User: The target is the lipid-binding protein AIR1 from Vigna.

Target sequence: MGSSQYLGLLLLSLSLVSVSVVRSQTCPNLSACVSVLNVVNVTVGVLPDPSCCSVFPGLSSSQAEICLRNAITTESAVAPLLGIVNLNATISTMIRSCNVTVGA

Starting minibinder sequence: QSLSFSELLAKNYPAGAPDIRKNIKEIAKYLKENPKISKKMIKKIYNMGKASLKKAKRKIKAAKNDPNLLKVYKLMRSLLKDFIKRVKKVIKAR

Computed backbone of the complex, before any changes:
């Protein structure tokens, strides 16, 4: 939460109304699913199994994509590699294989 | 239209494999060429790959009666072997 923390705090103070919008778009706890995501697993696409899918109840495919991308990009072992790898296939494979639906 | 989890995975994972192979090559190149990544870290990545390969082999054994999962995990094993081989070459070159 270094210098980007201050930018995030500034944006929140300027947008008090959007605090409730941020809460409505909060991601579920992906720690169980993401804990098997490291540089190797993200690179090879070692995913998913049915237990990983259980963390996406009620999310649209677009919400699930945002949540997965955010969880992957905050992983310190993966962050330096984000400029050189295309994560779209890995994320799409996870979401499509879990058959994520809106409001279900 | 209503495919099972294993059917969806068997469709989607092979479709993504070309991008995965590209990622494997790009990561290996990055590890070889980036002096900020220590040899100790590269060895750690290699060991993570071996652990993932061991898990993939267990998944193959567990999926003996599910042809769709078996196909997926065998492909994943092949990709992990490629990744491990390329990272090992990086360790030897550095």
């Amino acid at each position: 939460m270094g210098s980007s923390q201050y930018l995030g705090l500034l944006l929140l103070s300027l947008s008090l109304v959007s605090v409730s919008v941020v809460r409505s778009q909060t991601c579920p706890n992906l720690s169980a699913c993401v804990s098997v995501l490291n540089v190797v697993n993200v690179t090879v696409g070692v995913l998913p199994d049915p237990s990983c899918c259980s963390v996406f109840p009620g999310l649209s495919s677009s919400q699930a994509e945002i949540c997965l991308r955010n969880a992957i990009t905050t992983e310190s072992a993966v962050a330096p590699l984000l400029g050189i790898v295309n994560l779209n296939a890995t994320i799409s494979t996870m979401i499509r294989s879990c058959n994520v639906t809106v409001g279900a | 239209q209503s495919l099972s989890f294993s059917e969806l995975l068997a469709k989607n994972y092979p479709a993504g494999a070309p991008d995965i192979r590209k990622n494997i090559k790009e990561i290996a190149k990055y590890l070889k060429e980036n002096p900020k990544i220590s040899k100790k870290m590269i060895k750690k990545i290699y060991n993570m790959g071996k652990a993932s390969l061991k898990k993939a082999k267990r998944k193959i054994k567990a999926a003996k009666n599910d042809p769709n999962l078996l196909k997926v995990y065998k492909l994943m094993r092949s990709l992990l072997k490629d990744f491990i081989k390329r990272v090992k070459k990086v360790i030897k070159a550095r």

Advisor: All structures and binding effects here are computed estimates that only experiments could confirm.

User: What does Glu26Asp + Ile45Glu + Leu80Met do to the binder?

Advisor: It is expected to hurt, and the baseline stays. The model cannot place this candidate reliably. In the baseline, binder Glu26 only grazes target Ile84, while Ile45 rests against target Val39 and Leu80 against target Val44 and Val46. A charge beside Val39 is a plausible cause, but the mutations cannot be judged separately.

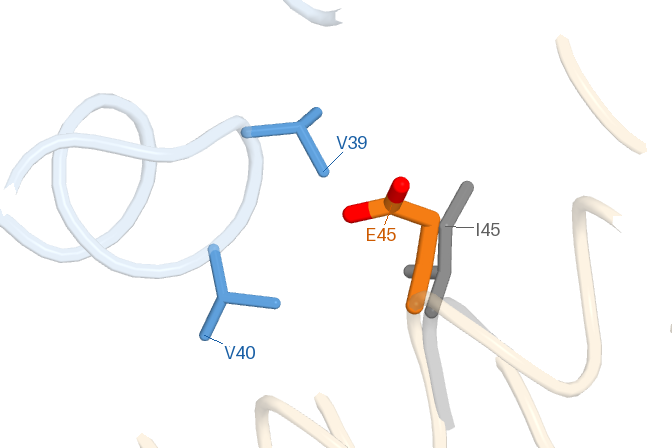
Ile45Glu is overlaid on the earlier pose near target Val39 and Val40, with the old side chain gray, the new one orange and target residues blue. Only one of the repeated predictions is pictured each time, with dashes for its possible hydrogen bonds; the text follows the consensus of the predictions, so the two can differ.

User: What about Glu26Asn?

Advisor: The modelled interaction gets stronger, so this becomes the baseline. The contacts do not explain why: Asn26 skims target Ile84 just as the glutamate does, and binder Lys59 loses its salt bridge to target Asp49.

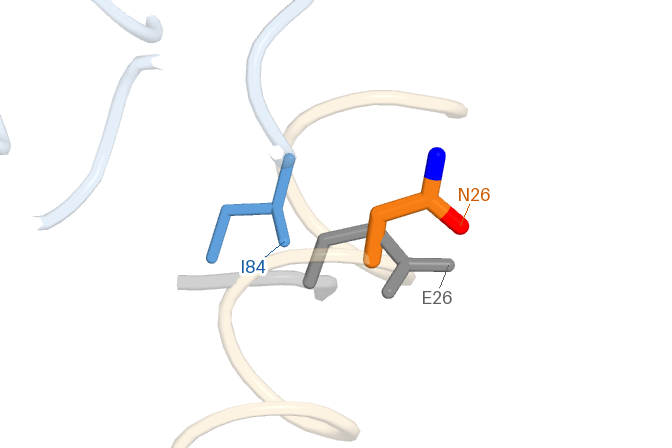
Glu26Asn is shown beside target Ile84.

User: How does Phe5Gly + Tyr13Phe + Asn23Ala fare?

Advisor: This candidate is much less likely to bind, by the model, and has no dependable pose. Glycine removes the ring lying against target Pro48, Asp49, Pro50, Cys53 and Ser97. The other mutations strip the groups with which binder Tyr13 and Asn23 can hydrogen-bond to the backbone of target Val44 and Asn86. Any of these losses could matter.

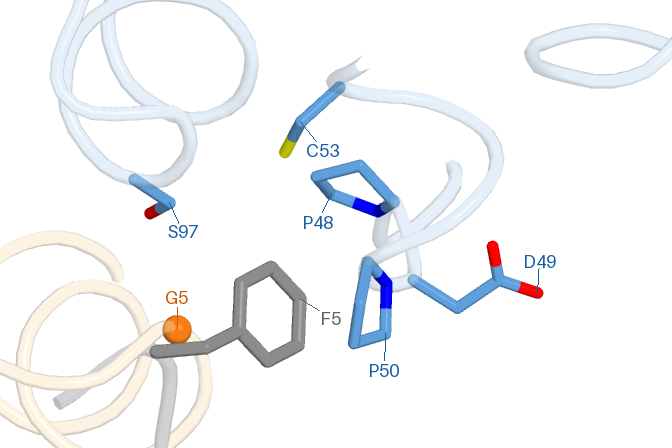
Phe5Gly is overlaid on the earlier pose near target Pro48, Asp49, Pro50, Cys53 and Ser97.

User: And Tyr13Val + Phe83Tyr?

Advisor: The pair is expected to hurt badly, again leaving the binder's placement uncertain. Valine lacks the length and hydroxyl of Tyr13, which bonds to the target's Val44 backbone and touches its Leu47 and Thr93. Tyrosine at 83 adds a polar group where phenylalanine meets target Val40 and Thr43. Either could be responsible.

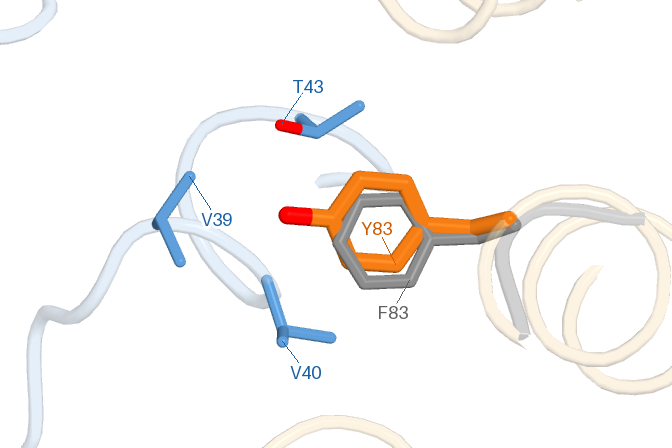
Phe83Tyr is overlaid on the earlier pose near target Val39, Val40 and Thr43.

User: What happens with Ile24Met + Met48Lys?

Advisor: The predicted interaction weakens, and no trustworthy pose emerges. In the baseline's first helix, Ile24 leans on target Thr43; in its second, Met48 leans on target Asn38. Extra flexibility at the former or a charge at the latter may disturb the fit.

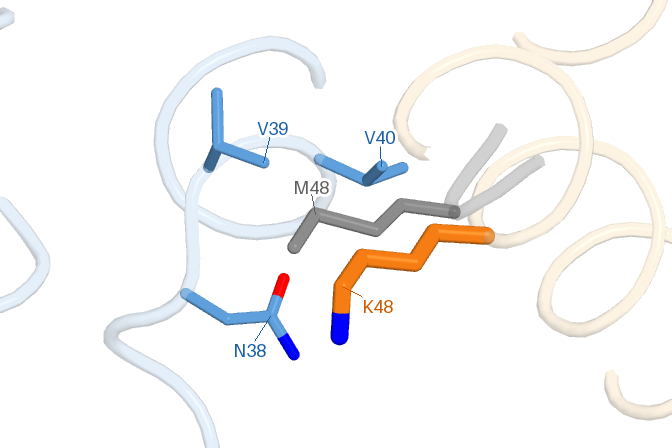
Met48Lys is shown near target Asn38, Val39 and Val40.

User: What does Ile20Val do?

Advisor: It makes the binder less likely to bind, by the model, which no longer settles on a pose. Ile20 sits against target Val44, and valine is one carbon smaller. That suggests this position needs enough nonpolar bulk to reach the target.

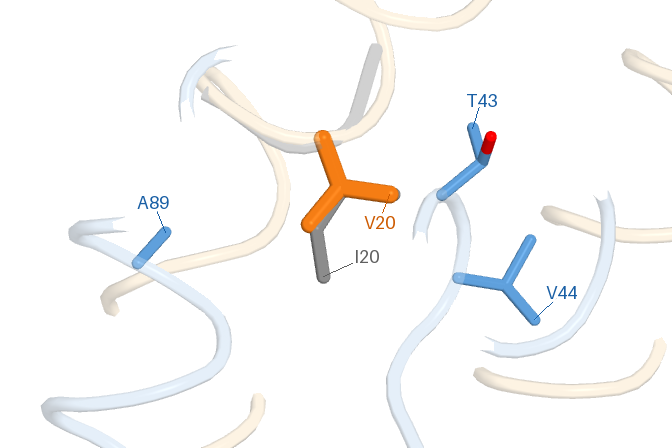
Ile20Val is overlaid on the earlier pose near target Thr43, Val44 and Ala89.

User: And Gly16Glu?

Advisor: This is expected to help and is carried forward. Glycine hardly reaches target Ala89, whereas glutamate lies against it and hydrogen-bonds to target Ser92, although binder Asp19 loses its own contact with Ala89. The added reach probably contributes, and glutamate also suits a helix better than glycine does.

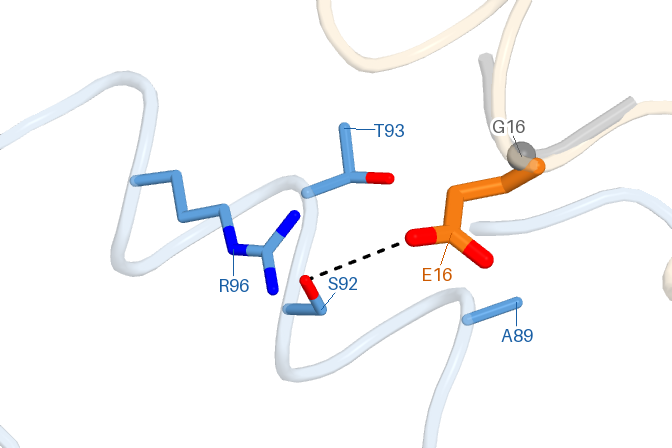
Gly16Glu is shown with target Ala89, Ser92, Thr93 and Arg96.

User: How about Phe5Arg + Leu8Gln?

Advisor: The modelled interaction strengthens, and both mutations join the baseline. Phe5 by now rests only on target Ser97; arginine keeps that contact, hydrogen-bonds to its backbone and reaches target Asn99. Gln8 gives up leucine's faint contacts with target Arg96 and Ser97.

The binder also shifts, bringing its Ile20 against target Thr90, its Leu79 against target Val44 and its Ser52 into a hydrogen bond with target Asn41. The benefit may therefore be spread across the interface.

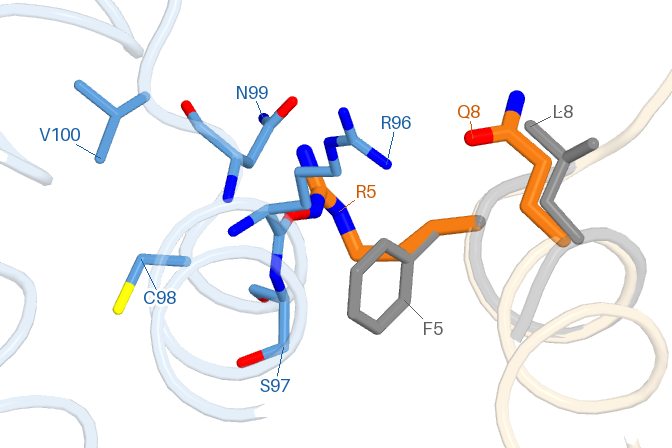
Phe5Arg + Leu8Gln is shown near target Arg96 through Val100, with the old binder overlaid on the new pose.

User: What comes of Asn23Gly + Tyr30Phe + Met48Gln?

Advisor: The predicted interaction gets much weaker, and the pose moves. Phe30 still meets target Leu81 and Ile84, and Gln48 still meets target Asn38. Gly23, however, loses asparagine's hydrogen bond to the target's Asn86 backbone and only brushes its Thr43 and Val85. That makes position 23 the leading suspect, though it is not isolated.

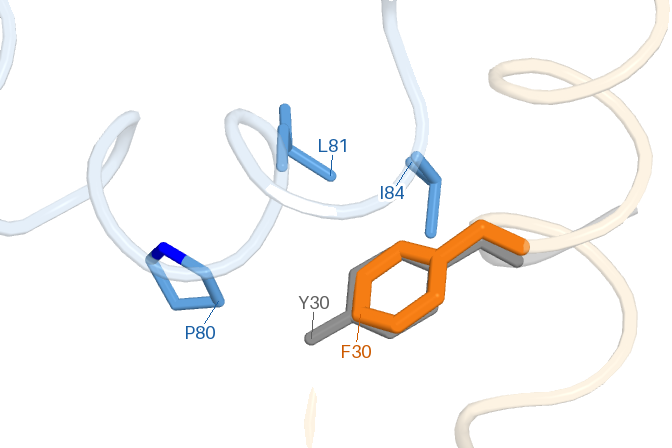
Tyr30Phe is shown with target Pro80, Leu81 and Ile84.

User: What about Leu79Tyr?

Advisor: It is expected to hurt. Tyrosine in the binder's third helix contacts target Val44 as leucine does, but binder Ile45 loses target Val39 and binder Phe83 loses target Thr43. The larger ring may push neighboring parts of the interface apart.

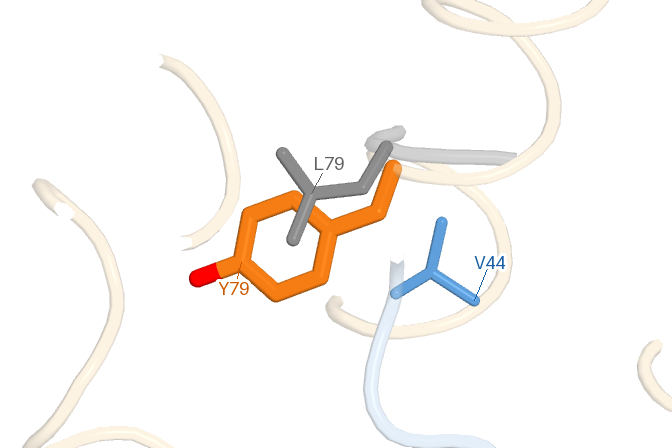
Leu79Tyr is shown beside target Val44.

User: And Lys55His?

Advisor: By the model, this candidate is less likely to bind. Lys55, in the second helix, has no lasting target contact. Histidine gains only a glancing one with target Val46, while binder Leu79 loses target Val44, which may be a poor trade.

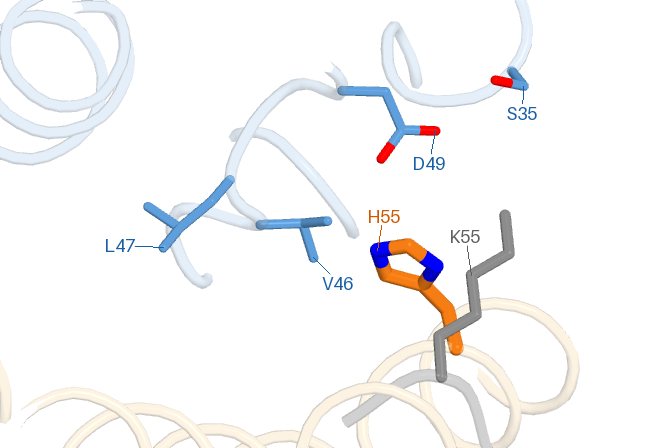
Lys55His is shown near target Ser35, Val46, Leu47 and Asp49.

User: How does Arg5Lys + Met41His compare?

Advisor: The modelled interaction is essentially unchanged, so the baseline stays. Lysine exchanges arginine's contacts with target Ser97 and Asn99 for one with target Val100. His41 drops methionine's light touch on target Ala77, and binder Leu80 picks up target Val46. Arginine's backbone hydrogen bond thus seems replaceable.

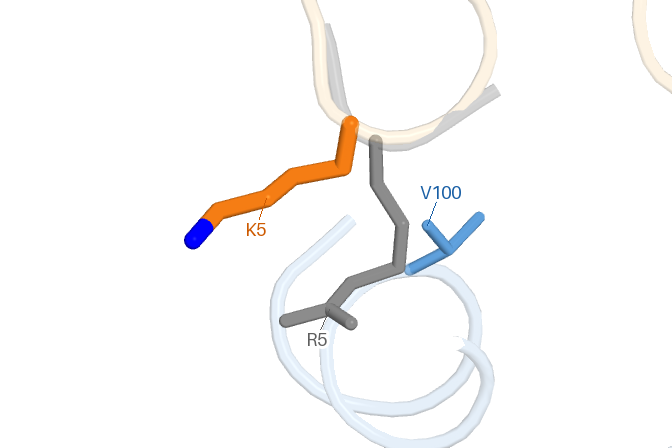
Arg5Lys is shown near target Val100, with the old binder overlaid on the new pose.

User: What does Leu9Ile + Asp19Ala + Ile20Phe do?

Advisor: It is expected to help, giving a new baseline. Phe20 keeps isoleucine's contacts with target Val44 and Thr90 and extends to target Gly45 and Ala89. Ile9 settles against target Leu47 and Ser97, which leucine only skims, and Ala19 lightly touches target Asn86 and Ala89 where aspartate has no stable contact.

Nearby, binder Asn12 gains target Arg96, Tyr13 gains target Thr93 and Asn23 bonds to the target's Thr43 backbone, though binder Ile27 loses Thr43. Fuller packing at 20 would fit the valine result, but the credit belongs to the combination.

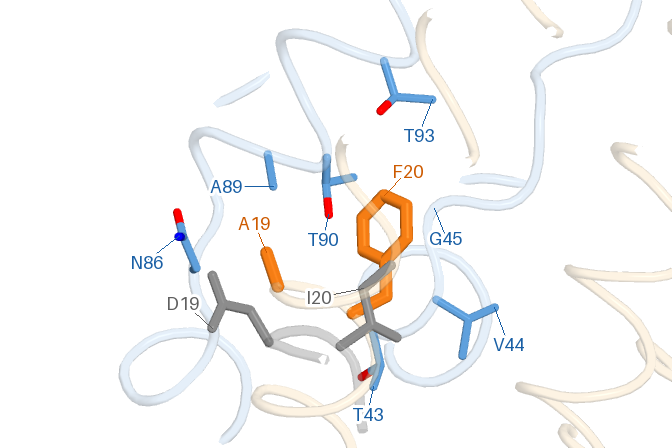
Ile20Phe and Asp19Ala are shown with target Thr43, Val44, Gly45, Asn86, Ala89, Thr90 and Thr93.

User: What about Ile45Val?

Advisor: The candidate is about as likely to bind, by the model, and is not adopted. Isoleucine's firm contact with target Val39 becomes a light one with target Val39 and Val40. A smaller nonpolar side chain appears tolerable here.

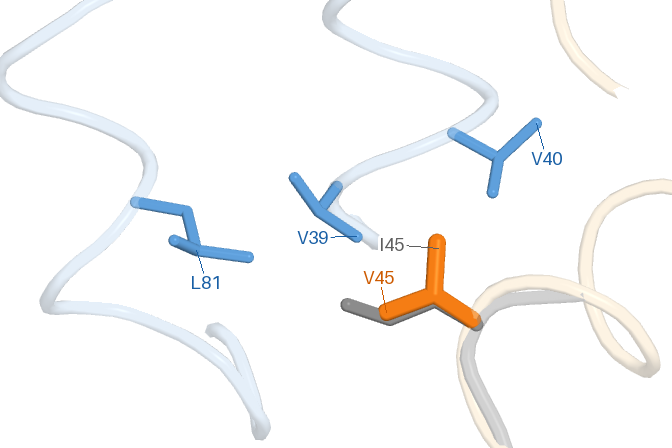
Ile45Val is shown near target Val39, Val40 and Leu81, with the old binder overlaid on the new pose.

User: And Met76Gln?

Advisor: It is expected to make little difference, so Met76 remains. Methionine lies against target Val46 and Leu47, while glutamine retains only Val46. This third-helix position seems to accept a polar side chain of similar length.

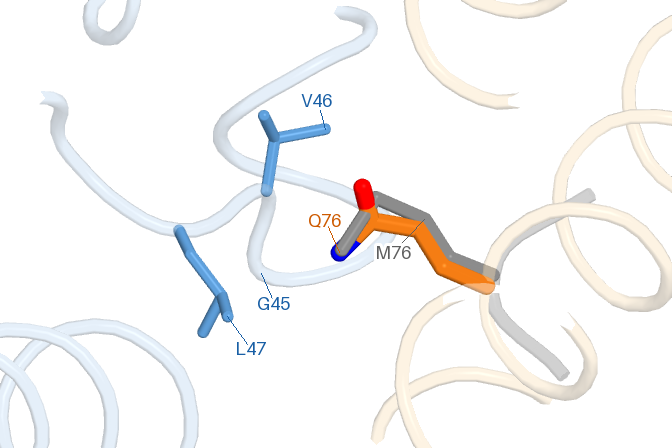
Met76Gln is shown with target Gly45, Val46 and Leu47.

User: How does Phe20Arg + Ile24Glu + Ile37Met fare?

Advisor: The modelled interaction becomes far weaker. Arg20 hydrogen-bonds to the backbone of target Val42 and Thr43 and still meets Val44 and Gly45, but abandons Ala89 and Thr90. Glu24 loosens isoleucine's hold on target Val44, and Met37, in a binder loop, loses a faint contact with target Leu81.

Binder Tyr30 gains target Pro80, but Tyr13 loses target Thr93 and Asn23 loses its bond to target Thr43. Burying charges against this largely nonpolar patch probably costs more than the new hydrogen bonds repay.

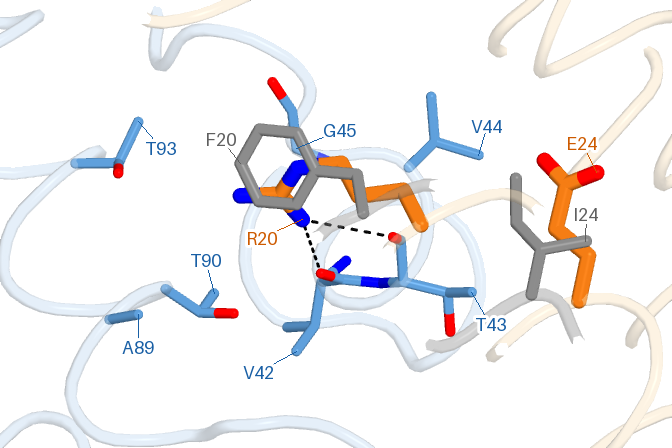
Phe20Arg and Ile24Glu are shown with target Val42 through Gly45, Ala89, Thr90 and Thr93.

User: What happens with Tyr13Leu + Ala19Gly?

Advisor: This is expected to hurt greatly. Leucine loses tyrosine's bond to the target's Val44 backbone and its contact with target Gly45, and only grazes target Thr93. Gly19 loses alanine's light contacts and may loosen the helix.

Binder Glu16 trades target Ala89 for a salt bridge with target Arg96, and binder Tyr73 loses target Leu47. New contacts from binder Arg5 to target Ser97 and binder Phe83 to target Val44 apparently cannot compensate. Losing Tyr13 is the likelier cause, though it is not isolated.

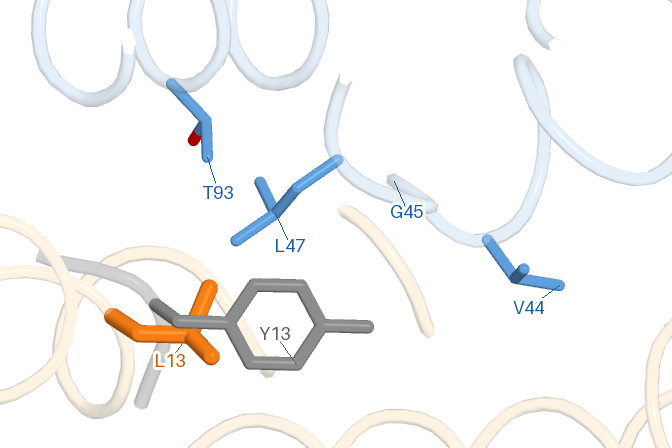
Tyr13Leu is shown with target Val44, Gly45, Leu47 and Thr93.

User: And Met41Phe?

Advisor: The predicted interaction holds about level, and the baseline is kept. Methionine just brushes target Val78, phenylalanine finds no consistent partner, and binder Ile27 regains target Thr43. Binder position 41 appears peripheral.

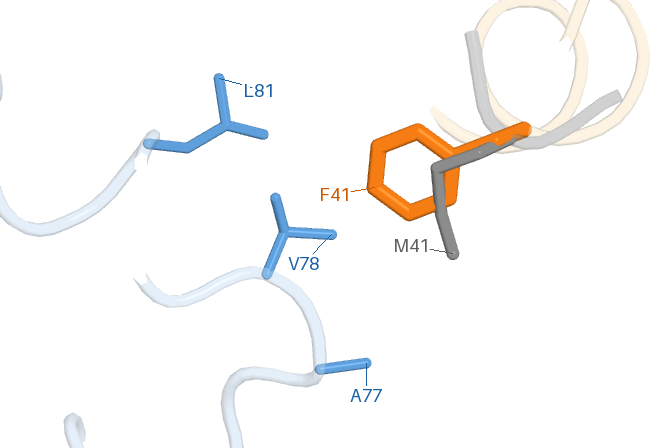
Met41Phe is shown near target Ala77, Val78 and Leu81.

User: Which design comes out best overall?

Advisor: The baseline carrying Phe5Arg + Leu8Gln + Leu9Ile + Gly16Glu + Asp19Ala + Ile20Phe + Glu26Asn. By the model, it is far more likely to bind than the starting design, and its interface is predicted with confidence.

Final sequence: QSLSRSEQIAKNYPAEAPAFRKNIKNIAKYLKENPKISKKMIKKIYNMGKASLKKAKRKIKAAKNDPNLLKVYKLMRSLLKDFIKRVKKVIKAR

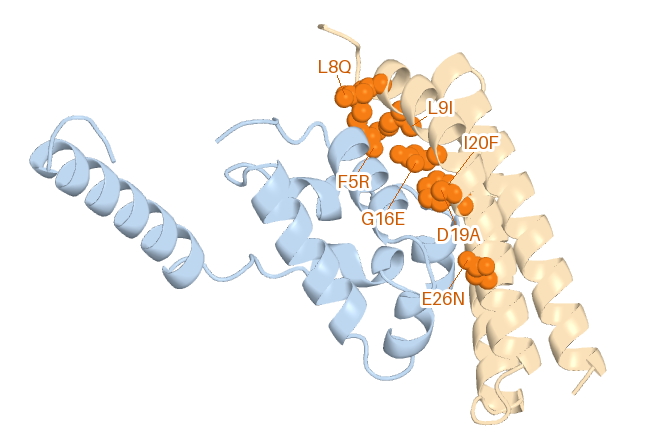
The final complex is shown with the target pale blue, the binder pale orange and the side chains that differ from the start as orange spheres.

User: What does this target want from a binder?

Advisor: The predictions favor nonpolar packing around target Val44, supported by hydrogen bonds to the target's backbone. The binder's first helix carries much of this. Position 20 suits a large nonpolar side chain, with phenylalanine spanning target Val44, Gly45, Ala89 and Thr90. Tyr13 bonds to the target's Val44 backbone, and Asn23 to that of Thr43 and Asn86. Every candidate replacing either is predicted to be far worse, though always alongside other mutations.

Around this center, the favored design places Ile24, Leu79 and Leu80 against target Val44; Ile27, Tyr30 and Leu31 against target Leu81; Phe83 against target Val40 and Thr43; and Ile9 against target Leu47 and Ser97. Polar side chains suit the edges: glutamate at 16 near target Ala89, asparagine at 26, and arginine or lysine at 5. Binder positions 41, 45 and 76 tolerate some change.

The predictions argue against shrinking position 20, putting tyrosine at 79 or histidine at 55 and, less certainly, placing charges at 20, 24, 45 or 48. They favor additions that preserve the central packing, since new hydrogen bonds or salt bridges do not appear to make up for disrupting it.